The target was Type II secretion system protein N from Gammaproteobacteria.

Target sequence: MKKRYYIIITVLSYLFFTLSNVPAAKVISLAEEYTQLPVKLYGVHGSLWNGSAEKIILKGKPPVDNIQWSINPAMLLLAQLNAEVKASIKNQNLIGDINISALGNISASDIRARIDAPVMQELIQMPLGELGGTFNINIESLQLKQKALPIVKGSLKWKNAKLTIVETVDLGFVDLLIDTNDNEQLTAKVANKKGQILLDGSASLDNNKAYNLNLRLTPDVNATDSIRQSITMFSKRQTDGSFLVKRKGNLRDLGL

Starting minibinder sequence: DPYYHHLKGIYNLQKDIILGMKNKKNLRYVLKKFLKRYQKKYKETGSEDIKNFIKFVKDDLKKL

All structures and binding effects described here were computed, not measured.

## Mutant 1: Leu13→Phe

Leu13, in binder helix 1, rested against target Leu254. Leu13→Phe was judged to make no real difference to predicted affinity. The ring kept that contact and reached target Tyr211, while binder Ile18 lost target Ile165, possibly an even trade. The starting design remained the parent.

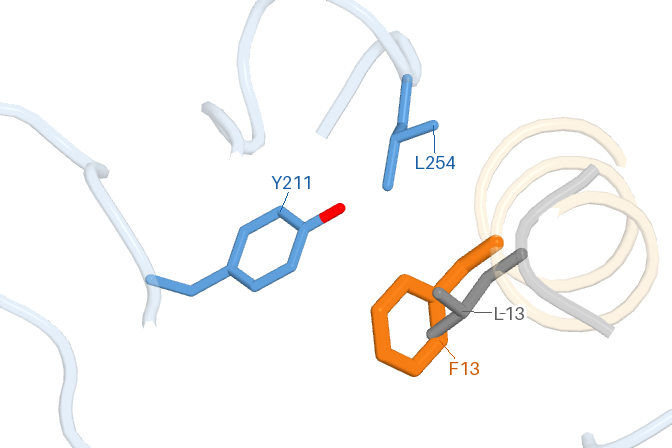
Leu13→Phe beside target Tyr211 and Leu254, with the old side chain gray, the new one orange and target residues blue. Here and below, any dashes link polar atoms that lie close in one sampled model; the text goes by what most predictions agree on, which may be fewer bonds.

## Mutant 2: Ile17→Gln

Ile17, in binder helix 1, lay against target Phe234. When Ile17→Gln was introduced, predicted binding was impaired. The mutant could not be placed reliably, but a polar amide plausibly suited the aromatic surface less well than a hydrocarbon. The edit was dropped.

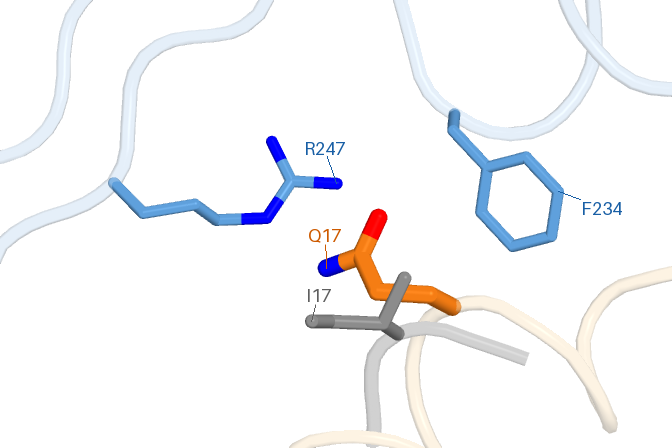
Ile17→Gln with target Phe234 and Arg247.

## Mutant 3: Gly9→Asn, Leu13→Phe, Gly20→Ser

In binder helix 1, Gly9 grazed target Leu254 and Leu256, and Leu13 contacted Leu254. Binder loop residue Gly20 skimmed target Met233 and Phe234. Predicted affinity after the three edits was reduced, and the parent was kept. No dependable binding geometry emerged. Since Leu13→Phe alone had been neutral, suspicion fell on the glycine replacements, though neither was isolated.

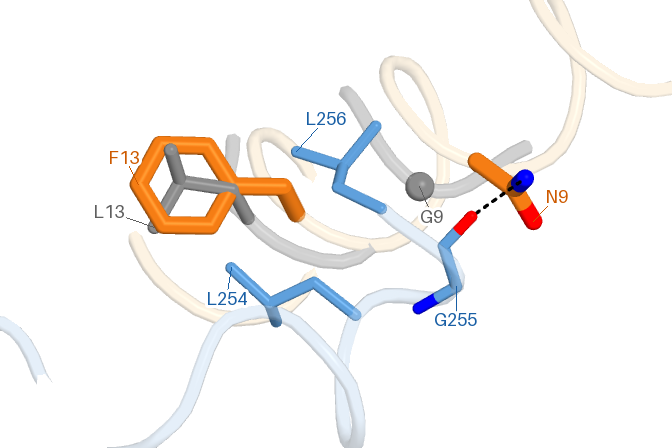
Gly9→Asn and Leu13→Phe with target Leu254, Gly255 and Leu256.

## Mutant 4: Ile10→Phe, Leu13→Arg

Ile10 and Leu13 of binder helix 1 touched target Pro127 and Leu254, respectively. The prediction for this pair was a large loss in affinity, and it was discarded. The bound arrangement was uncertain. Extra bulk beside the proline or a charge beside the leucine could each have been responsible.

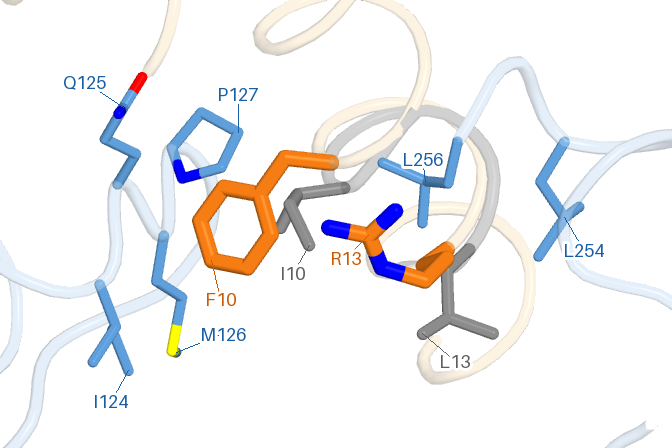
Ile10→Phe and Leu13→Arg laid onto the parent's pose, with target Gln125, Pro127, Leu254 and Leu256.

## Mutant 5: Phe53→Tyr

Phe53, in binder helix 3, sat against target Pro127. With Phe53→Tyr in place, modelled binding improved, and this mutant became the parent. The ring still met Pro127, but the binder shifted. Its Tyr3 exchanged packing for a hydrogen bond with target Gln125, and its Ile10 reached target Gln125 and Leu256. Binder Leu7 and Asn26 lost target Pro127 and Val166, respectively. The added hydroxyl may have acted indirectly, by favoring this new seating.

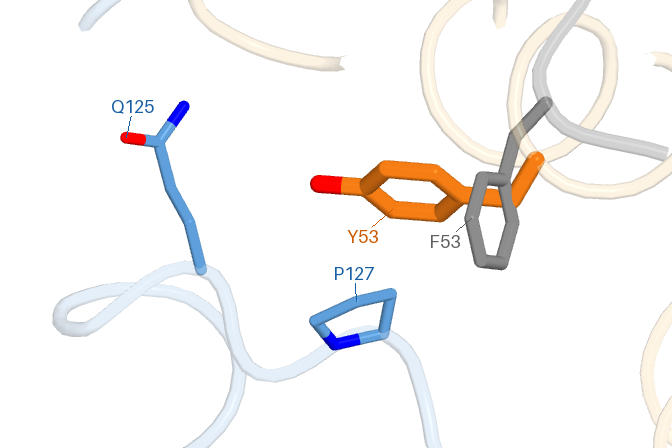
Phe53→Tyr with target Gln125 and Pro127, the old binder laid onto the new pose.

## Mutant 6: Asp16→Pro, Arg37→Lys

The backbone of Asp16, in binder helix 1, hydrogen-bonded to target Arg247. Arg37, in binder helix 2, bonded to the backbone of target Ile165 and Val166. Computed affinity after both edits was lower, so neither was kept. Pro16 preserved its bond, whereas Lys37 traded the backbone bonds for a salt bridge with target Glu130. Either helix strain from proline or lysine's more limited hydrogen bonding could explain the decline.

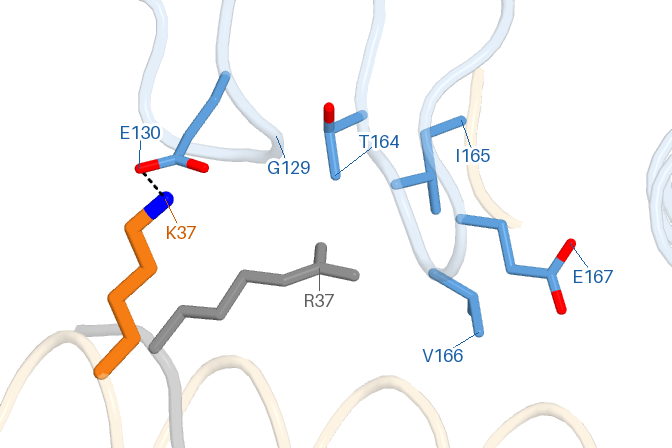
Arg37→Lys with target Glu130, Ile165 and Val166.

## Mutant 7: Met21→Asp

Met21, in the loop after binder helix 1, contacted target Met233 and Phe234. Met21→Asp appeared to leave predicted affinity about the same. Aspartate found no stable partner, but binder Ile18 gained target Phe234 and Arg247, and binder Lys22 reached target Met233, perhaps compensating. The parent was retained.

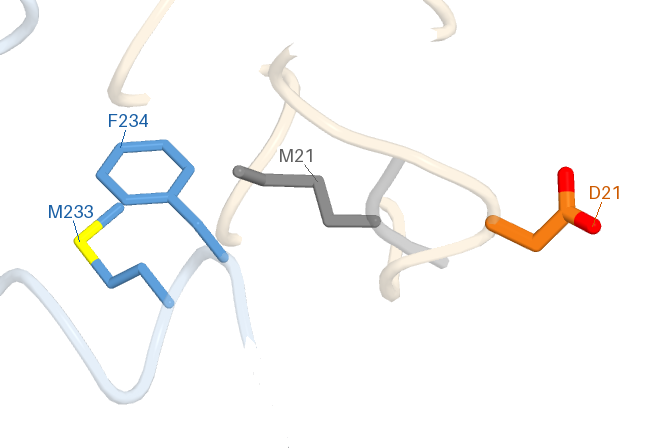
Met21→Asp with target Met233 and Phe234.

## Mutant 8: Lys22→Leu, Phe34→Ile

In the parent, loop residue Lys22 had no persistent target contact, while Phe34 in helix 2 touched target Leu128, Gly129 and Ile165. Introducing both edits improved predicted binding, and both were carried forward. Leu22 settled against target Met233 and Phe234, and Ile34 kept only Leu128. Binder Ile18 and Leu19 gained target Phe234 and Leu128, respectively. Broader nonpolar burial was a likely reason, although the contributions of the two edits were not separated.

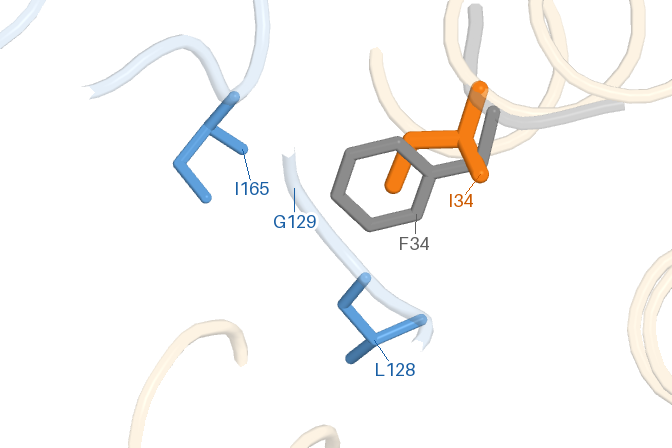
Phe34→Ile with target Leu128, Gly129 and Ile165.

## Mutant 9: Met21→Trp, Leu22→Asp

In the binder loop, Met21 now lay along target Phe234, Ser235, Lys236 and Arg247, and Leu22 covered target Met233 and Phe234. The two edits were assessed as a loss in predicted affinity and were dropped. Neither new side chain held a contact. Aspartate probably suited the nonpolar patch poorly, and tryptophan may also have been too large.

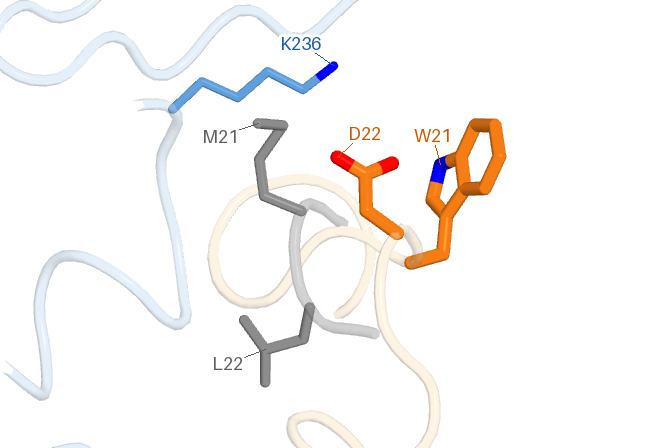
Met21→Trp and Leu22→Asp with target Lys236, the old binder laid onto the new pose.

## Mutant 10: Ile18→Asp

Ile18, in binder helix 1, contacted target Ile165 and Phe234. When Ile18→Asp was introduced, modelled binding was severely impaired, and the parent stood. No trustworthy placement was obtained. The cost of burying a carboxylate between two hydrophobic side chains was the likely cause.

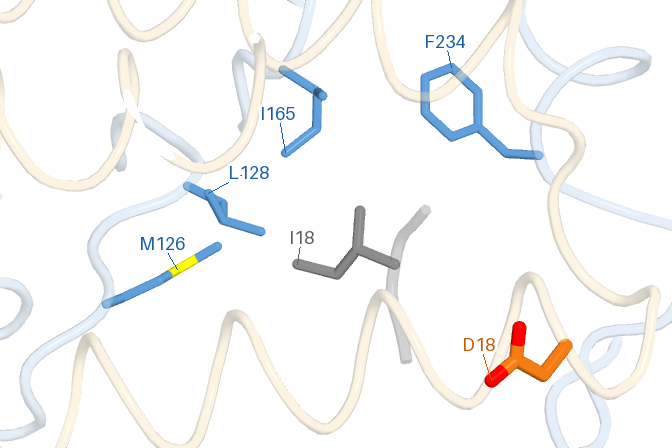
Ile18→Asp laid onto the parent's pose, with target Met126, Leu128, Ile165 and Phe234.

## Mutant 11: Arg37→Tyr

Arg37, in binder helix 2, hydrogen-bonded to the backbone of target Leu128 and Ile165 and leaned on Glu130. Predicted affinity after Arg37→Tyr was sharply reduced, and the edit was rejected. Tyrosine kept the Glu130 contact but made neither bond. Together with the earlier lysine mutant, this suggested that the site depended on arginine's ability to donate hydrogen bonds to separate backbone carbonyls.

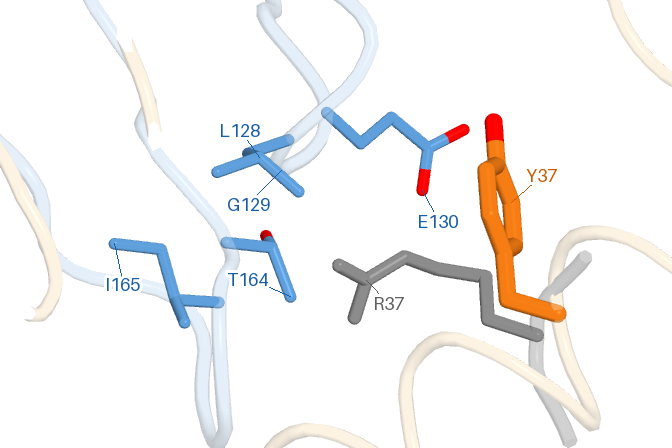
Arg37→Tyr with target Leu128, Glu130 and Ile165.

## Mutant 12: Gly20→Asp

Gly20, in the binder loop, only brushed target Arg247. The computed result of Gly20→Asp was a loss in affinity, so glycine stayed. Binder Asp20 and Asp16 both formed salt bridges with that arginine, but Asp16 lost its backbone hydrogen bond to it, and binder Leu13 left target Leu251 and Leu256. The new charge pairs apparently did not repay the disturbed fit.

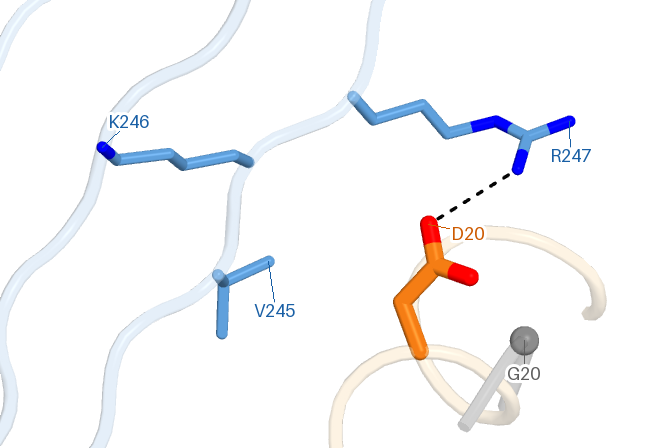
Gly20→Asp with target Val245, Lys246 and Arg247.

## Mutant 13: Ile17→Val, Lys33→Tyr, Tyr53→Leu

Ile17 in binder helix 1 lightly touched target Tyr211, Leu213, Val245 and Arg247. Lys33 in binder helix 2 grazed target Val166, and Tyr53 in binder helix 3 rested on target Pro127. With all three edits introduced, predicted binding fell steeply, and none was kept. The new side chains met target Leu213, Val166 and Pro127, respectively, but binder Ile10 and Gln14 lost their hold on target Gln125, and binder Ile18 left target Phe234. Helix 1 seemed to have loosened, though no single edit could be blamed.

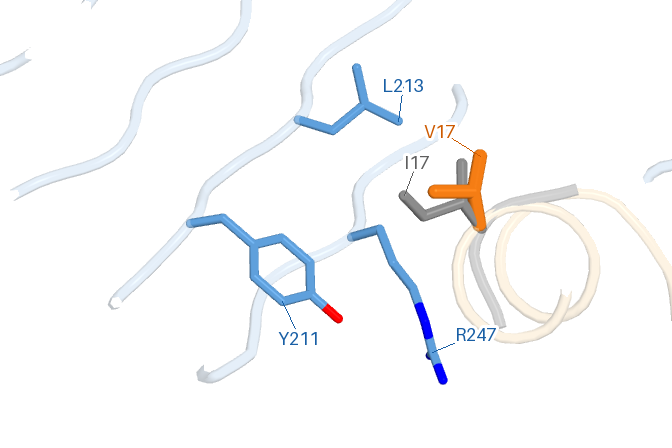
Ile17→Val with target Tyr211, Leu213 and Arg247.

## Mutant 14: Met21→Gln

Binder loop residue Met21 contacted target Phe234, Ser235, Lys236 and Arg247. Expected affinity after Met21→Gln was essentially unchanged, and the parent was retained. Glutamine kept only Phe234, suggesting that methionine's other contacts contributed little.

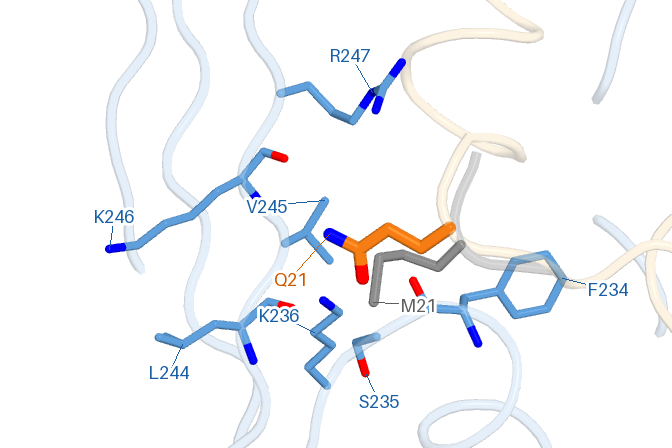
Met21→Gln with target Phe234, Ser235, Lys236 and Arg247.

## Mutant 15: Asn12→Gln, Met21→Asp, Tyr38→Leu

Asn12 in binder helix 1 scarcely reached target Leu254, and binder Met21 lay along target Phe234, Ser235, Lys236 and Arg247. Tyr38 in binder helix 2 rested on target Pro127 and hydrogen-bonded to its backbone and that of Leu128. The combination gave a gain in predicted affinity and was adopted.

The longer Gln12 packed against target Leu254, and Asp21 formed salt bridges with target Lys236 and Arg247, while Leu38 gave up the hydrogen bonds and nearly all contact. Charge pairing may have helped, but Met21→Asp alone had been neutral in an earlier parent, and no edit was isolated here.

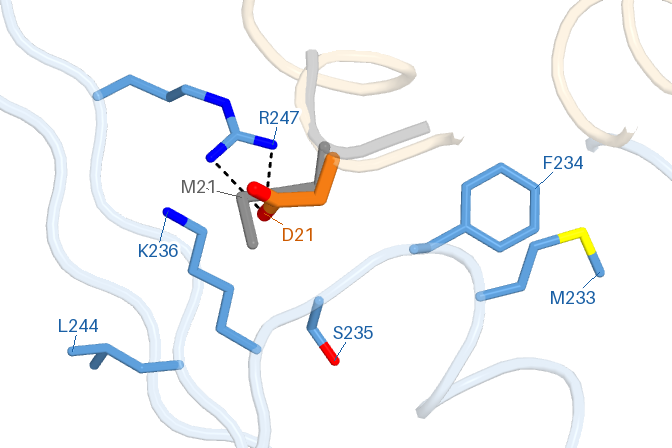
Met21→Asp with target Ser235, Lys236 and Arg247.

## Overall result

Mutant 15 was the best design, with predicted binding far better than that of the starting sequence and a confidently modelled interface. It carried Asn12→Gln, Met21→Asp, Lys22→Leu, Phe34→Ile, Tyr38→Leu and Phe53→Tyr.

Final sequence: DPYYHHLKGIYQLQKDIILGDLNKKNLRYVLKKILKRLQKKYKETGSEDIKNYIKFVKDDLKKL

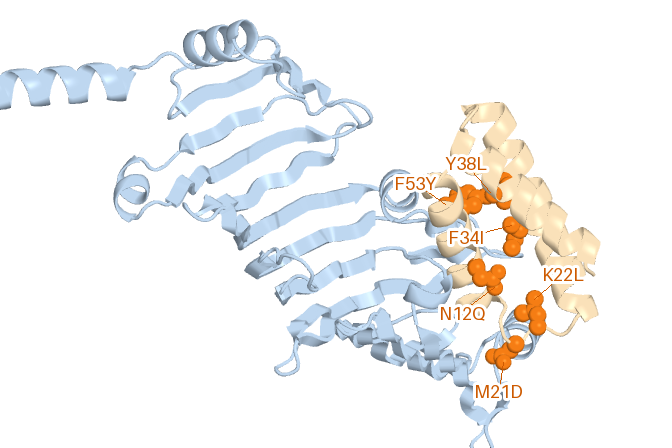
The final complex, with the target pale blue, the binder pale orange and side chains that differ from the start as orange spheres.

The predictions favored a largely nonpolar binder face: Leu13 against target Tyr211, Leu251, Leu254 and Leu256, and Ile18, Leu19, Leu22 and Ile34 across target Leu128, Ile165, Met233 and Phe234. Tyrosine was preferred to phenylalanine at binder position 53, over target Pro127. Binder Gln14 and Arg37 supplied hydrogen bonds to the target backbone, while binder Asp21 paired with target Lys236 and Arg247, although position 21 was comparatively tolerant.

The predictions disfavored a charge at binder position 18, a polar amide at 17, and replacement of Arg37 or Gly20. Evidence against charges at positions 13 and 22, or proline at 16, came only from combined edits. New salt bridges were not favored where they came at the expense of nonpolar packing or backbone hydrogen bonds, except in the combination containing Asp21.